# Nanobody design against Arenibacter peptide methionine sulfoxide reductase

Target sequence (possibly one domain of the protein): MEAFLKKLQLLPVGYTRVIFNHKVYGLTRSNFNKGKSFKVYAQELGGNNFISFNYYTIHGKGALKPCEMPLQKVTYFIENIIIQGTVL

Starting nanobody: QVQLQESGGGLVQAGGSLRLSCAASGSTSRILAMDWDRQAPGKQRELVATIESGGRTYYADSVKGRFTISRDNAKNTVYLQMNSLKPEDTAVYYCNALVILNRIFSTEYWGQGTQVTVSS

Predicted structure:
Amino acid sequence: MEAFLKKLQLLPVGYTRVIFNHKVYGLTRSNFNKGKSFKVYAQELGGNNFISFNYYTIHGKGALKPCEMPLQKVTYFIENIIIQGTVL
Amino acid sequence: QVQLQESGGGLVQAGGSLRLSCAASGSTSRILAMDWDRQAPGKQRELVATIESGGRTYYADSVKGRFTISRDNAKNTVYLQMNSLKPEDTAVYYCNALVILNRIFSTEYWGQGTQVTVSS
Repeated sequence: MEAFLKKLQLLPVGYTRVIFNHKVYGLTRSNFNKGKSFKVYAQELGGNNFISFNYYTIHGKGALKPCEMPLQKVTYFIENIIIQGTVL
Repeated sequence: QVQLQESGGGLVQAGGSLRLSCAASGSTSRILAMDWDRQAPGKQRELVATIESGGRTYYADSVKGRFTISRDNAKNTVYLQMNSLKPEDTAVYYCNALVILNRIFSTEYWGQGTQVTVSS
């Protein structure tokens, strides 16, 4: 889960475009609970696939909660997206 | 480096049509997708349409059936045909290119925008 958390840290709050399996996804990260928790929703542009999950922090411990989809679907997606950023 | 130049904006009556163009130059080989976004005064920028390098398209619900995105690969130019225009389509329209940098990162390049004004 270390790779998953490292990728999560790169996601901006708000809307961004990411790439998964050579397809563009519109991804939104929304903070709640005073920034201790957040929701991620990603929709394949031009297709029907999507990713939806919450990430909760309780007593300094994180919990990943997929929204009616397998845990591995969410972790594989996040670990393999190409995220907007700067090289180096 | 990718440079984008929009053109084709202007003033048009409601029900009318406009065609926007976005010419891409520079290092265009790694462009995965090109988008049209728009921003009305006091509102957030919103995605209007996307065309991927493989030809797949996407449209926001607010423009489906009225707008068409297309590409001329020989000219590295993307078009937005806007039909049945409404006053609520009034905005600055921006061209965007999504470029893969490496296995971890991508980046976006933006044009300067072109104003579209639809009068009632």

The site lies mainly on the target's Arg17, Ile19, His22 to Val24, Leu45, Gly46 and Ile81 to Val87, with Leu10 on a helix. The nanobody's CDR1 and CDR2 loops cover the central residues, while CDR3 pairs with the backbone of target Ile83 and Gly85. All structures and binding outcomes here are computed, and none is measured. Numbering is sequential along each chain, not by an antibody scheme, and every mutation is in the nanobody.

Step 1. Tyr58Leu, Arg103Trp and Glu108Tyr are tried together. Tyr58 rests on target Leu45 and Gly46, Arg103 grazes target Ile82, and Glu108 forms a salt bridge with target Arg17 and a hydrogen bond with Gln84. The set is predicted to be strongly deleterious. No reliable complex emerges, and no single mutation can be blamed.

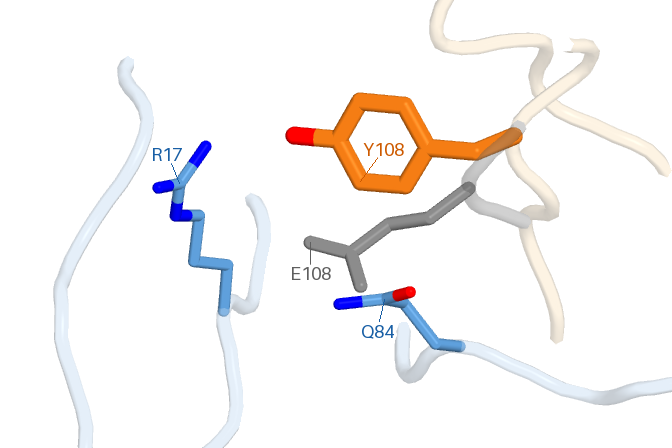
Glu108Tyr beside target Arg17 and Gln84, with the old side chain gray, the new one orange and target residues blue. Here and below, any dashes link polar atoms that lie close in one sampled model; the discussion ignores those that don't recur across predictions.

Step 2. Tyr58Gln alone replaces the ring lying on target Leu45 and Gly46. The prediction is strongly deleterious, with no dependable binding mode. A flexible polar amide probably substitutes poorly for a broad aromatic face.

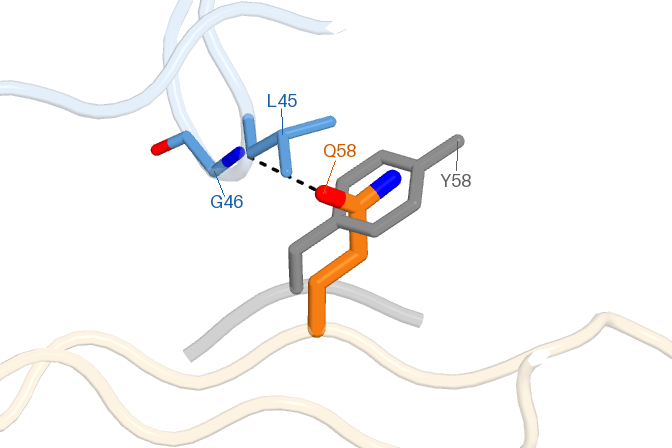
Tyr58Gln with target Leu45 and Gly46.

Step 3. Leu32Phe, Arg56Thr and Arg103Ser come together. Leu32 touches target Ile19 and Val24, and Arg103 grazes target Ile82. Arg56 pairs with target Glu44 and bonds to the Leu45 backbone, but sits near the like-charged Lys23. The combination is predicted to be beneficial and becomes the running best. Phe32 additionally reaches target His22 and Lys23, Thr56 hydrogen-bonds to that lysine, and nanobody Glu52 gains a salt bridge to it. Ser103 remains peripheral. Wider packing and less repulsion may both contribute.

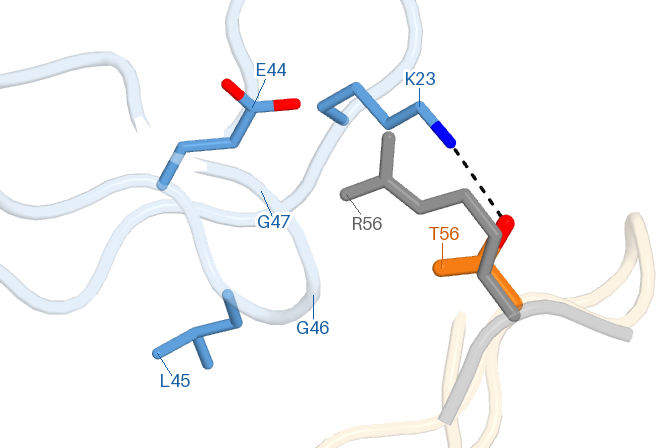
Arg56Thr with target Lys23, Glu44, Leu45 and Gly46.

Step 4. Ile100Thr, Ser103Glu and Phe105Leu alter CDR3. Ile100 contacts target Ile19, Ser103 brushes target Ile82, and Phe105 covers target Leu10 and Gly85 to Val87. Together they are predicted to be strongly deleterious, leaving no credible pose. Lost hydrophobic contact or the added charge could be responsible.

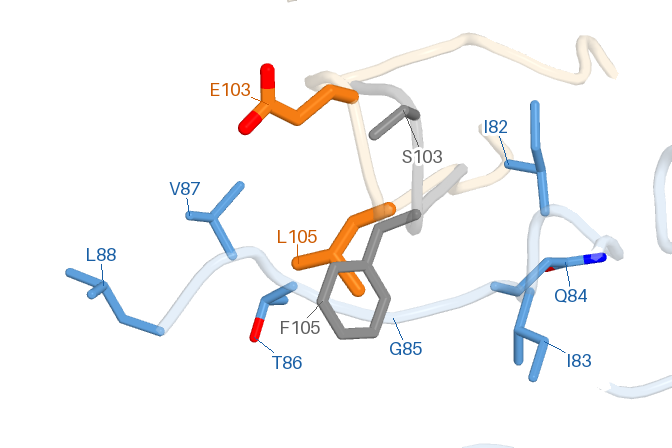
Phe105Leu and Ser103Glu laid onto the earlier design's pose, with target Ile82 to Leu88.

Step 5. Leu98Phe enlarges a side chain nestled among target Ile19, Val24 and Gln84. This is predicted to be strongly deleterious. Phe98 leaves all three and lies against target Arg17, suggesting that the ring does not fit the leucine's space.

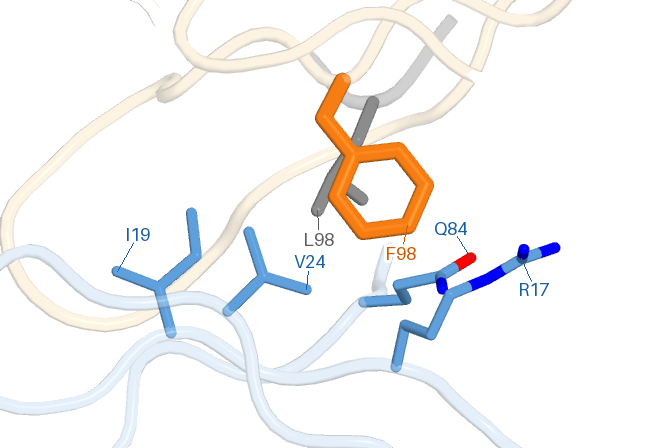
Leu98Phe with target Arg17, Ile19, Val24 and Gln84.

Step 6. Glu52Asp accompanies Tyr58Lys. Glu52 pairs with target Lys23 and bonds to the Val24 backbone, while Tyr58 lies on target Leu45 and Gly46. A deleterious effect is predicted. Asp52 makes no stable contact, and nanobody Thr56 loses its hydrogen bond. Lys58 keeps both of the tyrosine's partners but may cover them less well. The two effects cannot be separated.

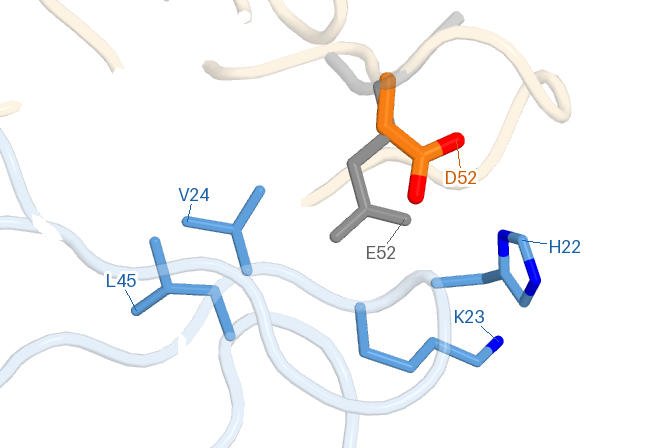
Glu52Asp with target His22, Lys23, Val24 and Leu45.

Step 7. Phe105Leu alone shrinks the residue covering target Leu10 and Gly85 to Val87. It is predicted to be neutral and is not kept. Leu105 touches the target only lightly, so the ring seems dispensable, and step 4's result probably involves its other mutations.

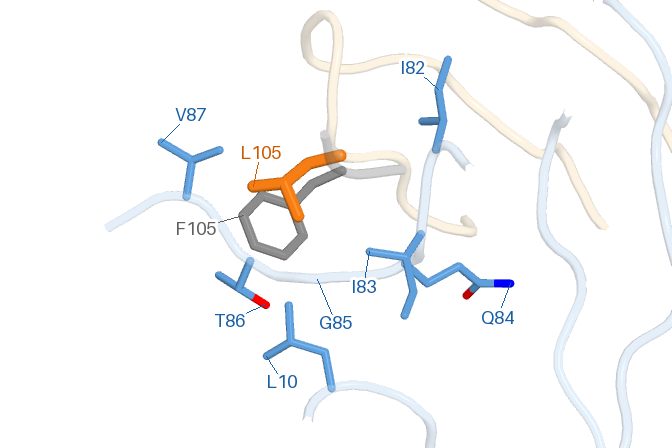
Phe105Leu with target Leu10 and Ile82 to Val87.

Step 8. Asp35Arg, Leu101Asp and Glu108Asp are combined. Asp35 and Glu108 both pair with target Arg17, and Leu101 skims target Gly85. The trio is predicted to be strongly deleterious, and no reliable complex forms. Placing one arginine against another is a plausible cause, though it is not tested alone.

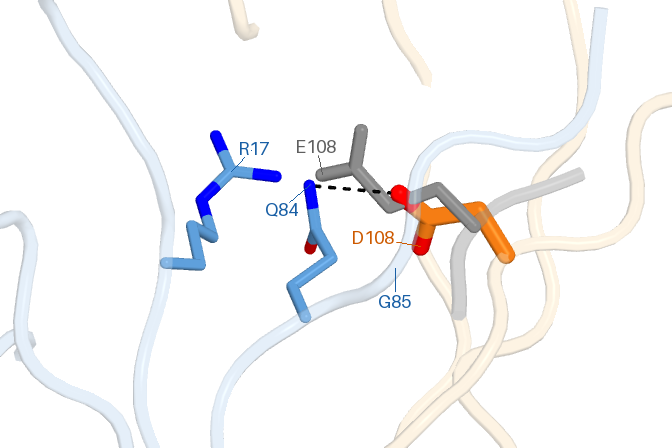
Glu108Asp with target Arg17, Gln84 and Gly85.

Step 9. Asn102His joins Ile104Val. Asn102 grazes target Ile82 and Val87, and Ile104 makes a backbone hydrogen bond with target Ile83. The pair is predicted to be deleterious. That bond survives and His102 stays marginal, while nanobody Glu108 loses its bond to target Gln84. These small shifts do not clearly explain the result.

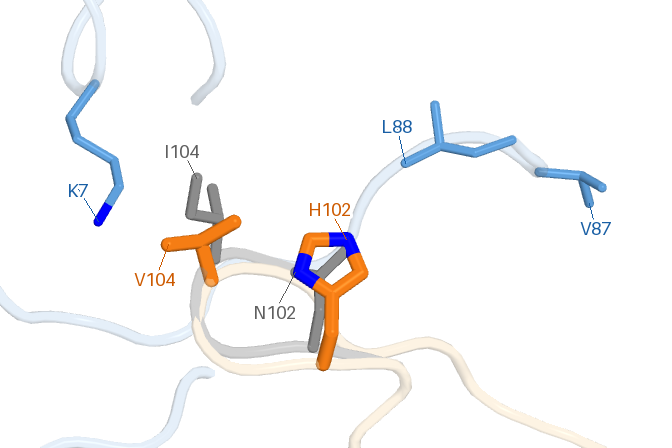
Ile104Val and Asn102His with target Lys7, Val87 and Leu88.

Step 10. Glu108Leu removes the acid that binds target Arg17 and Gln84. The prediction is neutral, and the running best stands. Leu108 only brushes those residues, so the salt bridge apparently adds little, perhaps because nanobody Asp35 and Asp37 also engage the arginine.

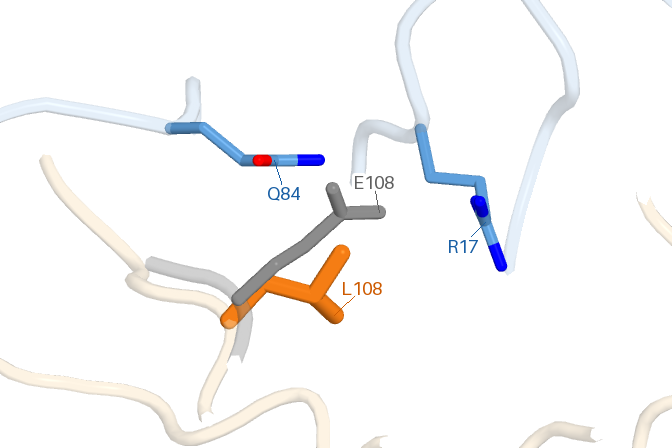
Glu108Leu with target Arg17 and Gln84.

Step 11. Asn102Phe comes with Ser106Pro. Asn102 lightly touches target Ile82 and Val87, and the Ser106 backbone bonds to target Ile83 and Gly85. These mutations are predicted to be strongly deleterious, with no convincing pose. Proline lacks an amide hydrogen and could break the backbone pairing, although Phe102 may also contribute.

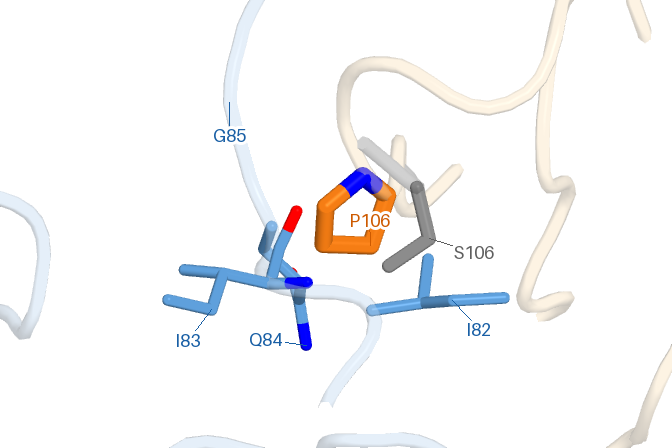
Ser106Pro laid onto the earlier design's pose, with target Ile82 to Gly85.

Step 12. Glu52Thr and Thr57Ile alter CDR2. Glu52 binds target Lys23 and Val24, whereas Thr57 just reaches target Gly46. The pair is predicted to be beneficial and is carried forward. Thr52 merely grazes Val24, Ile57 stays peripheral, and nanobody Thr56 now packs against Gly46. The contacts do not readily explain the gain, but the salt bridge appears unnecessary.

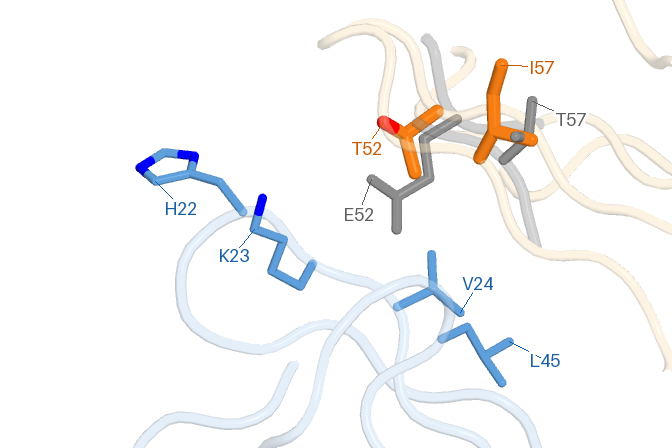
Glu52Thr and Thr57Ile with target His22, Lys23, Val24 and Leu45.

Step 13. Tyr58Phe takes the hydroxyl off the ring resting on target Leu45. It is predicted to be neutral, so tyrosine stays. Phe58 contacts target Leu45 and Gly46, suggesting that the ring matters more than the hydroxyl.

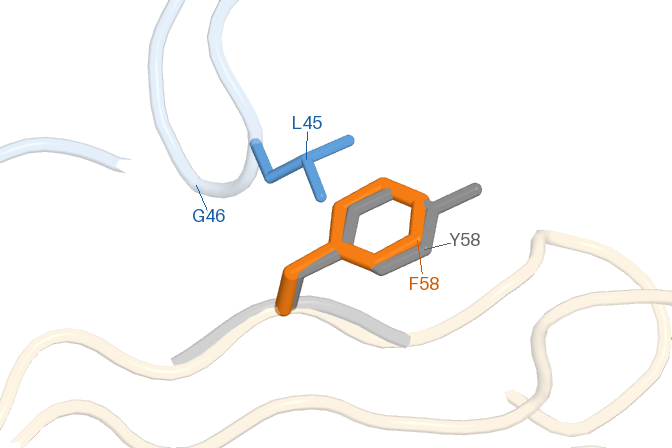
Tyr58Phe with target Leu45 and Gly46.

Step 14. Tyr58Ile, Asn96Gln and Ile104Tyr are tried together. Tyr58 lies on target Leu45, Asn96 skims target Arg17, and Ile104 pairs with the backbone of target Ile83. A strongly deleterious effect is predicted, without a reliable pose. This fits a need for a ring at 58, though the other mutations may share the blame.

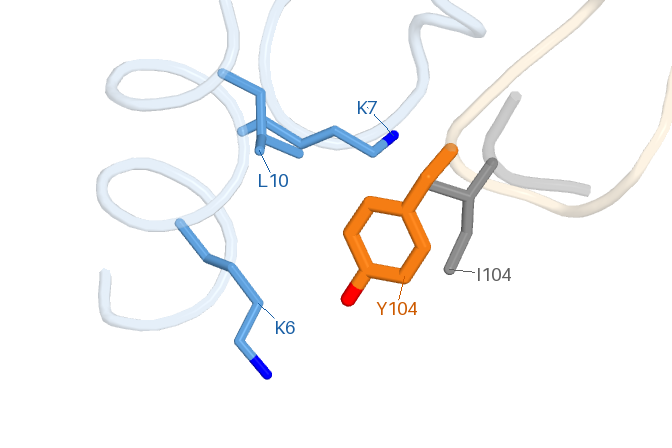
Ile104Tyr with target Lys6, Lys7 and Leu10.

Step 15. Phe32Leu is paired with Ile104Arg. Phe32 spans target Ile19 and His22 to Val24, and Ile104 bonds to the backbone of target Ile83. The result is predicted to be strongly deleterious. Arg104 keeps that bond, but Leu32 loses His22 and Lys23, and nanobody Phe105 leaves target Leu10. Reduced packing and the new charge are both possible causes.

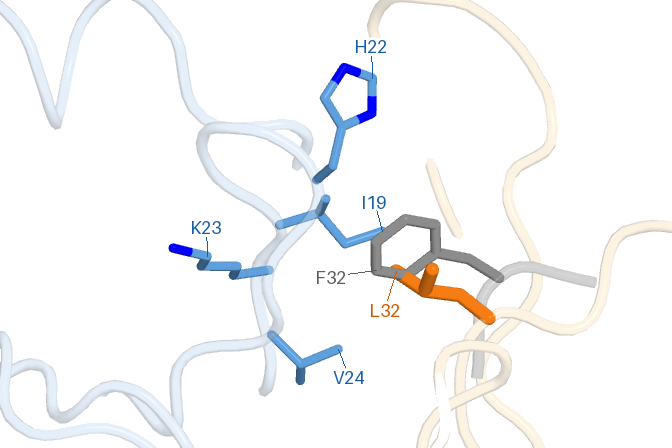
Phe32Leu with target Ile19, His22, Lys23 and Val24.

Step 16. Phe32Asn, Thr56Arg and Ile57Thr are combined. Phe32 covers target Ile19 and His22 to Val24, Thr56 contacts target Lys23 and Gly46, and Ile57 grazes that glycine. The set is predicted to be strongly deleterious. Asn32 retains only Ile19, and nanobody Asp37 loses its salt bridge to target Arg17. Arg56 pairs with target Glu44 again, apparently too little to offset the losses.

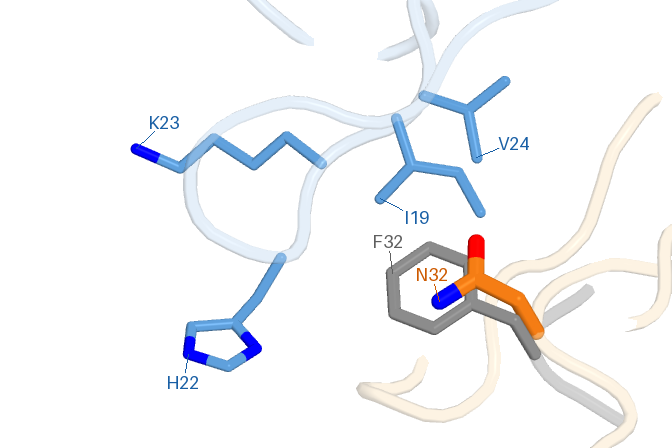
Phe32Asn with target Ile19, His22, Lys23 and Val24.

Step 17. Ile100Leu, Ile104Glu and Phe105Gln alter CDR3. Ile100 touches target Ile19, Ile104 pairs with target Ile83, and Phe105 rests on target Leu10, Gly85 and Thr86. They are predicted to be deleterious. Leu100 adds target Ile82, but Glu104 loses the backbone bond and Gln105 makes only glancing contacts. Polar side chains may suit this largely hydrophobic stretch poorly.

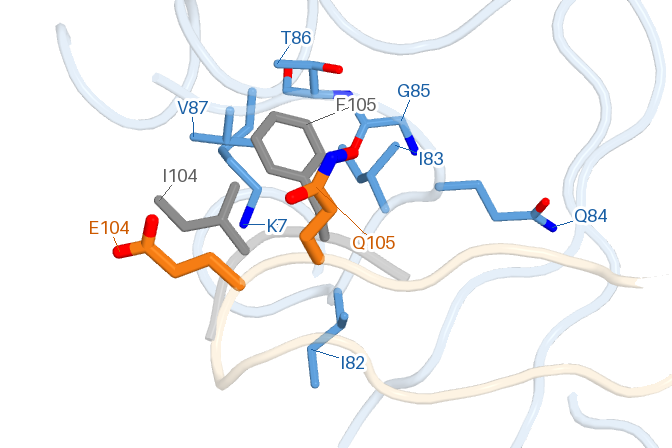
Phe105Gln and Ile104Glu with target Lys7 and Ile82 to Val87.

Step 18. Asp35Ser removes a salt bridge to target Arg17. The mutation is predicted to be beneficial and joins the running best. Ser35 scarcely contacts the arginine, while nanobody Leu47 now packs against it, and Thr56 trades its hydrogen bond to target Lys23 for packing. With Asp37 and Glu108 still paired to Arg17, a third acid may cost more to bury than it returns.

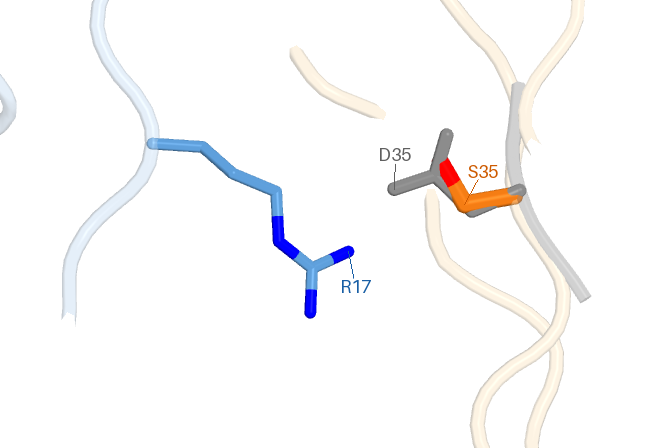
Asp35Ser with target Arg17.

The best design overall carries Leu32Phe, Asp35Ser, Glu52Thr, Arg56Thr, Thr57Ile and Arg103Ser. It is predicted to bind far better than the starting nanobody, with a confidently modelled interface.

Final nanobody: QVQLQESGGGLVQAGGSLRLSCAASGSTSRIFAMSWDRQAPGKQRELVATITSGGTIYYADSVKGRFTISRDNAKNTVYLQMNSLKPEDTAVYYCNALVILNSIFSTEYWGQGTQVTVSS

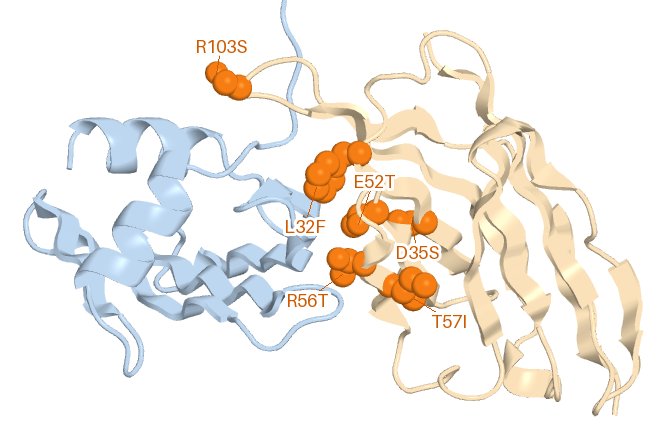
The final complex, with the target pale blue, the nanobody pale orange and the side chains that differ from the start as orange spheres.

Against this target, the predictions favor close packing over additional salt bridges. On the nanobody, they favor phenylalanine at 32 across target Ile19 and His22 to Val24, leucine at 98 beside target Ile19, Val24 and Gln84, and tyrosine or phenylalanine at 58 on target Leu45. They also favor CDR3 backbone pairing from 104 and 106 to target Ile83 and Gly85, with hydrophobic side chains at 100, 104 and 105, though only 105 is tested alone.

Near target Arg17, the favored design keeps Asp37 and has a small neutral residue at 35, while the acid at 108 appears optional. Near target Lys23, it has threonines at 52 and 56. The clearest mutations to avoid are Leu98Phe and Tyr58Gln. On evidence from combined mutations only, the predictions also disfavor smaller residues at 32, arginine at 35 or 56, charge at 104 and proline at 106.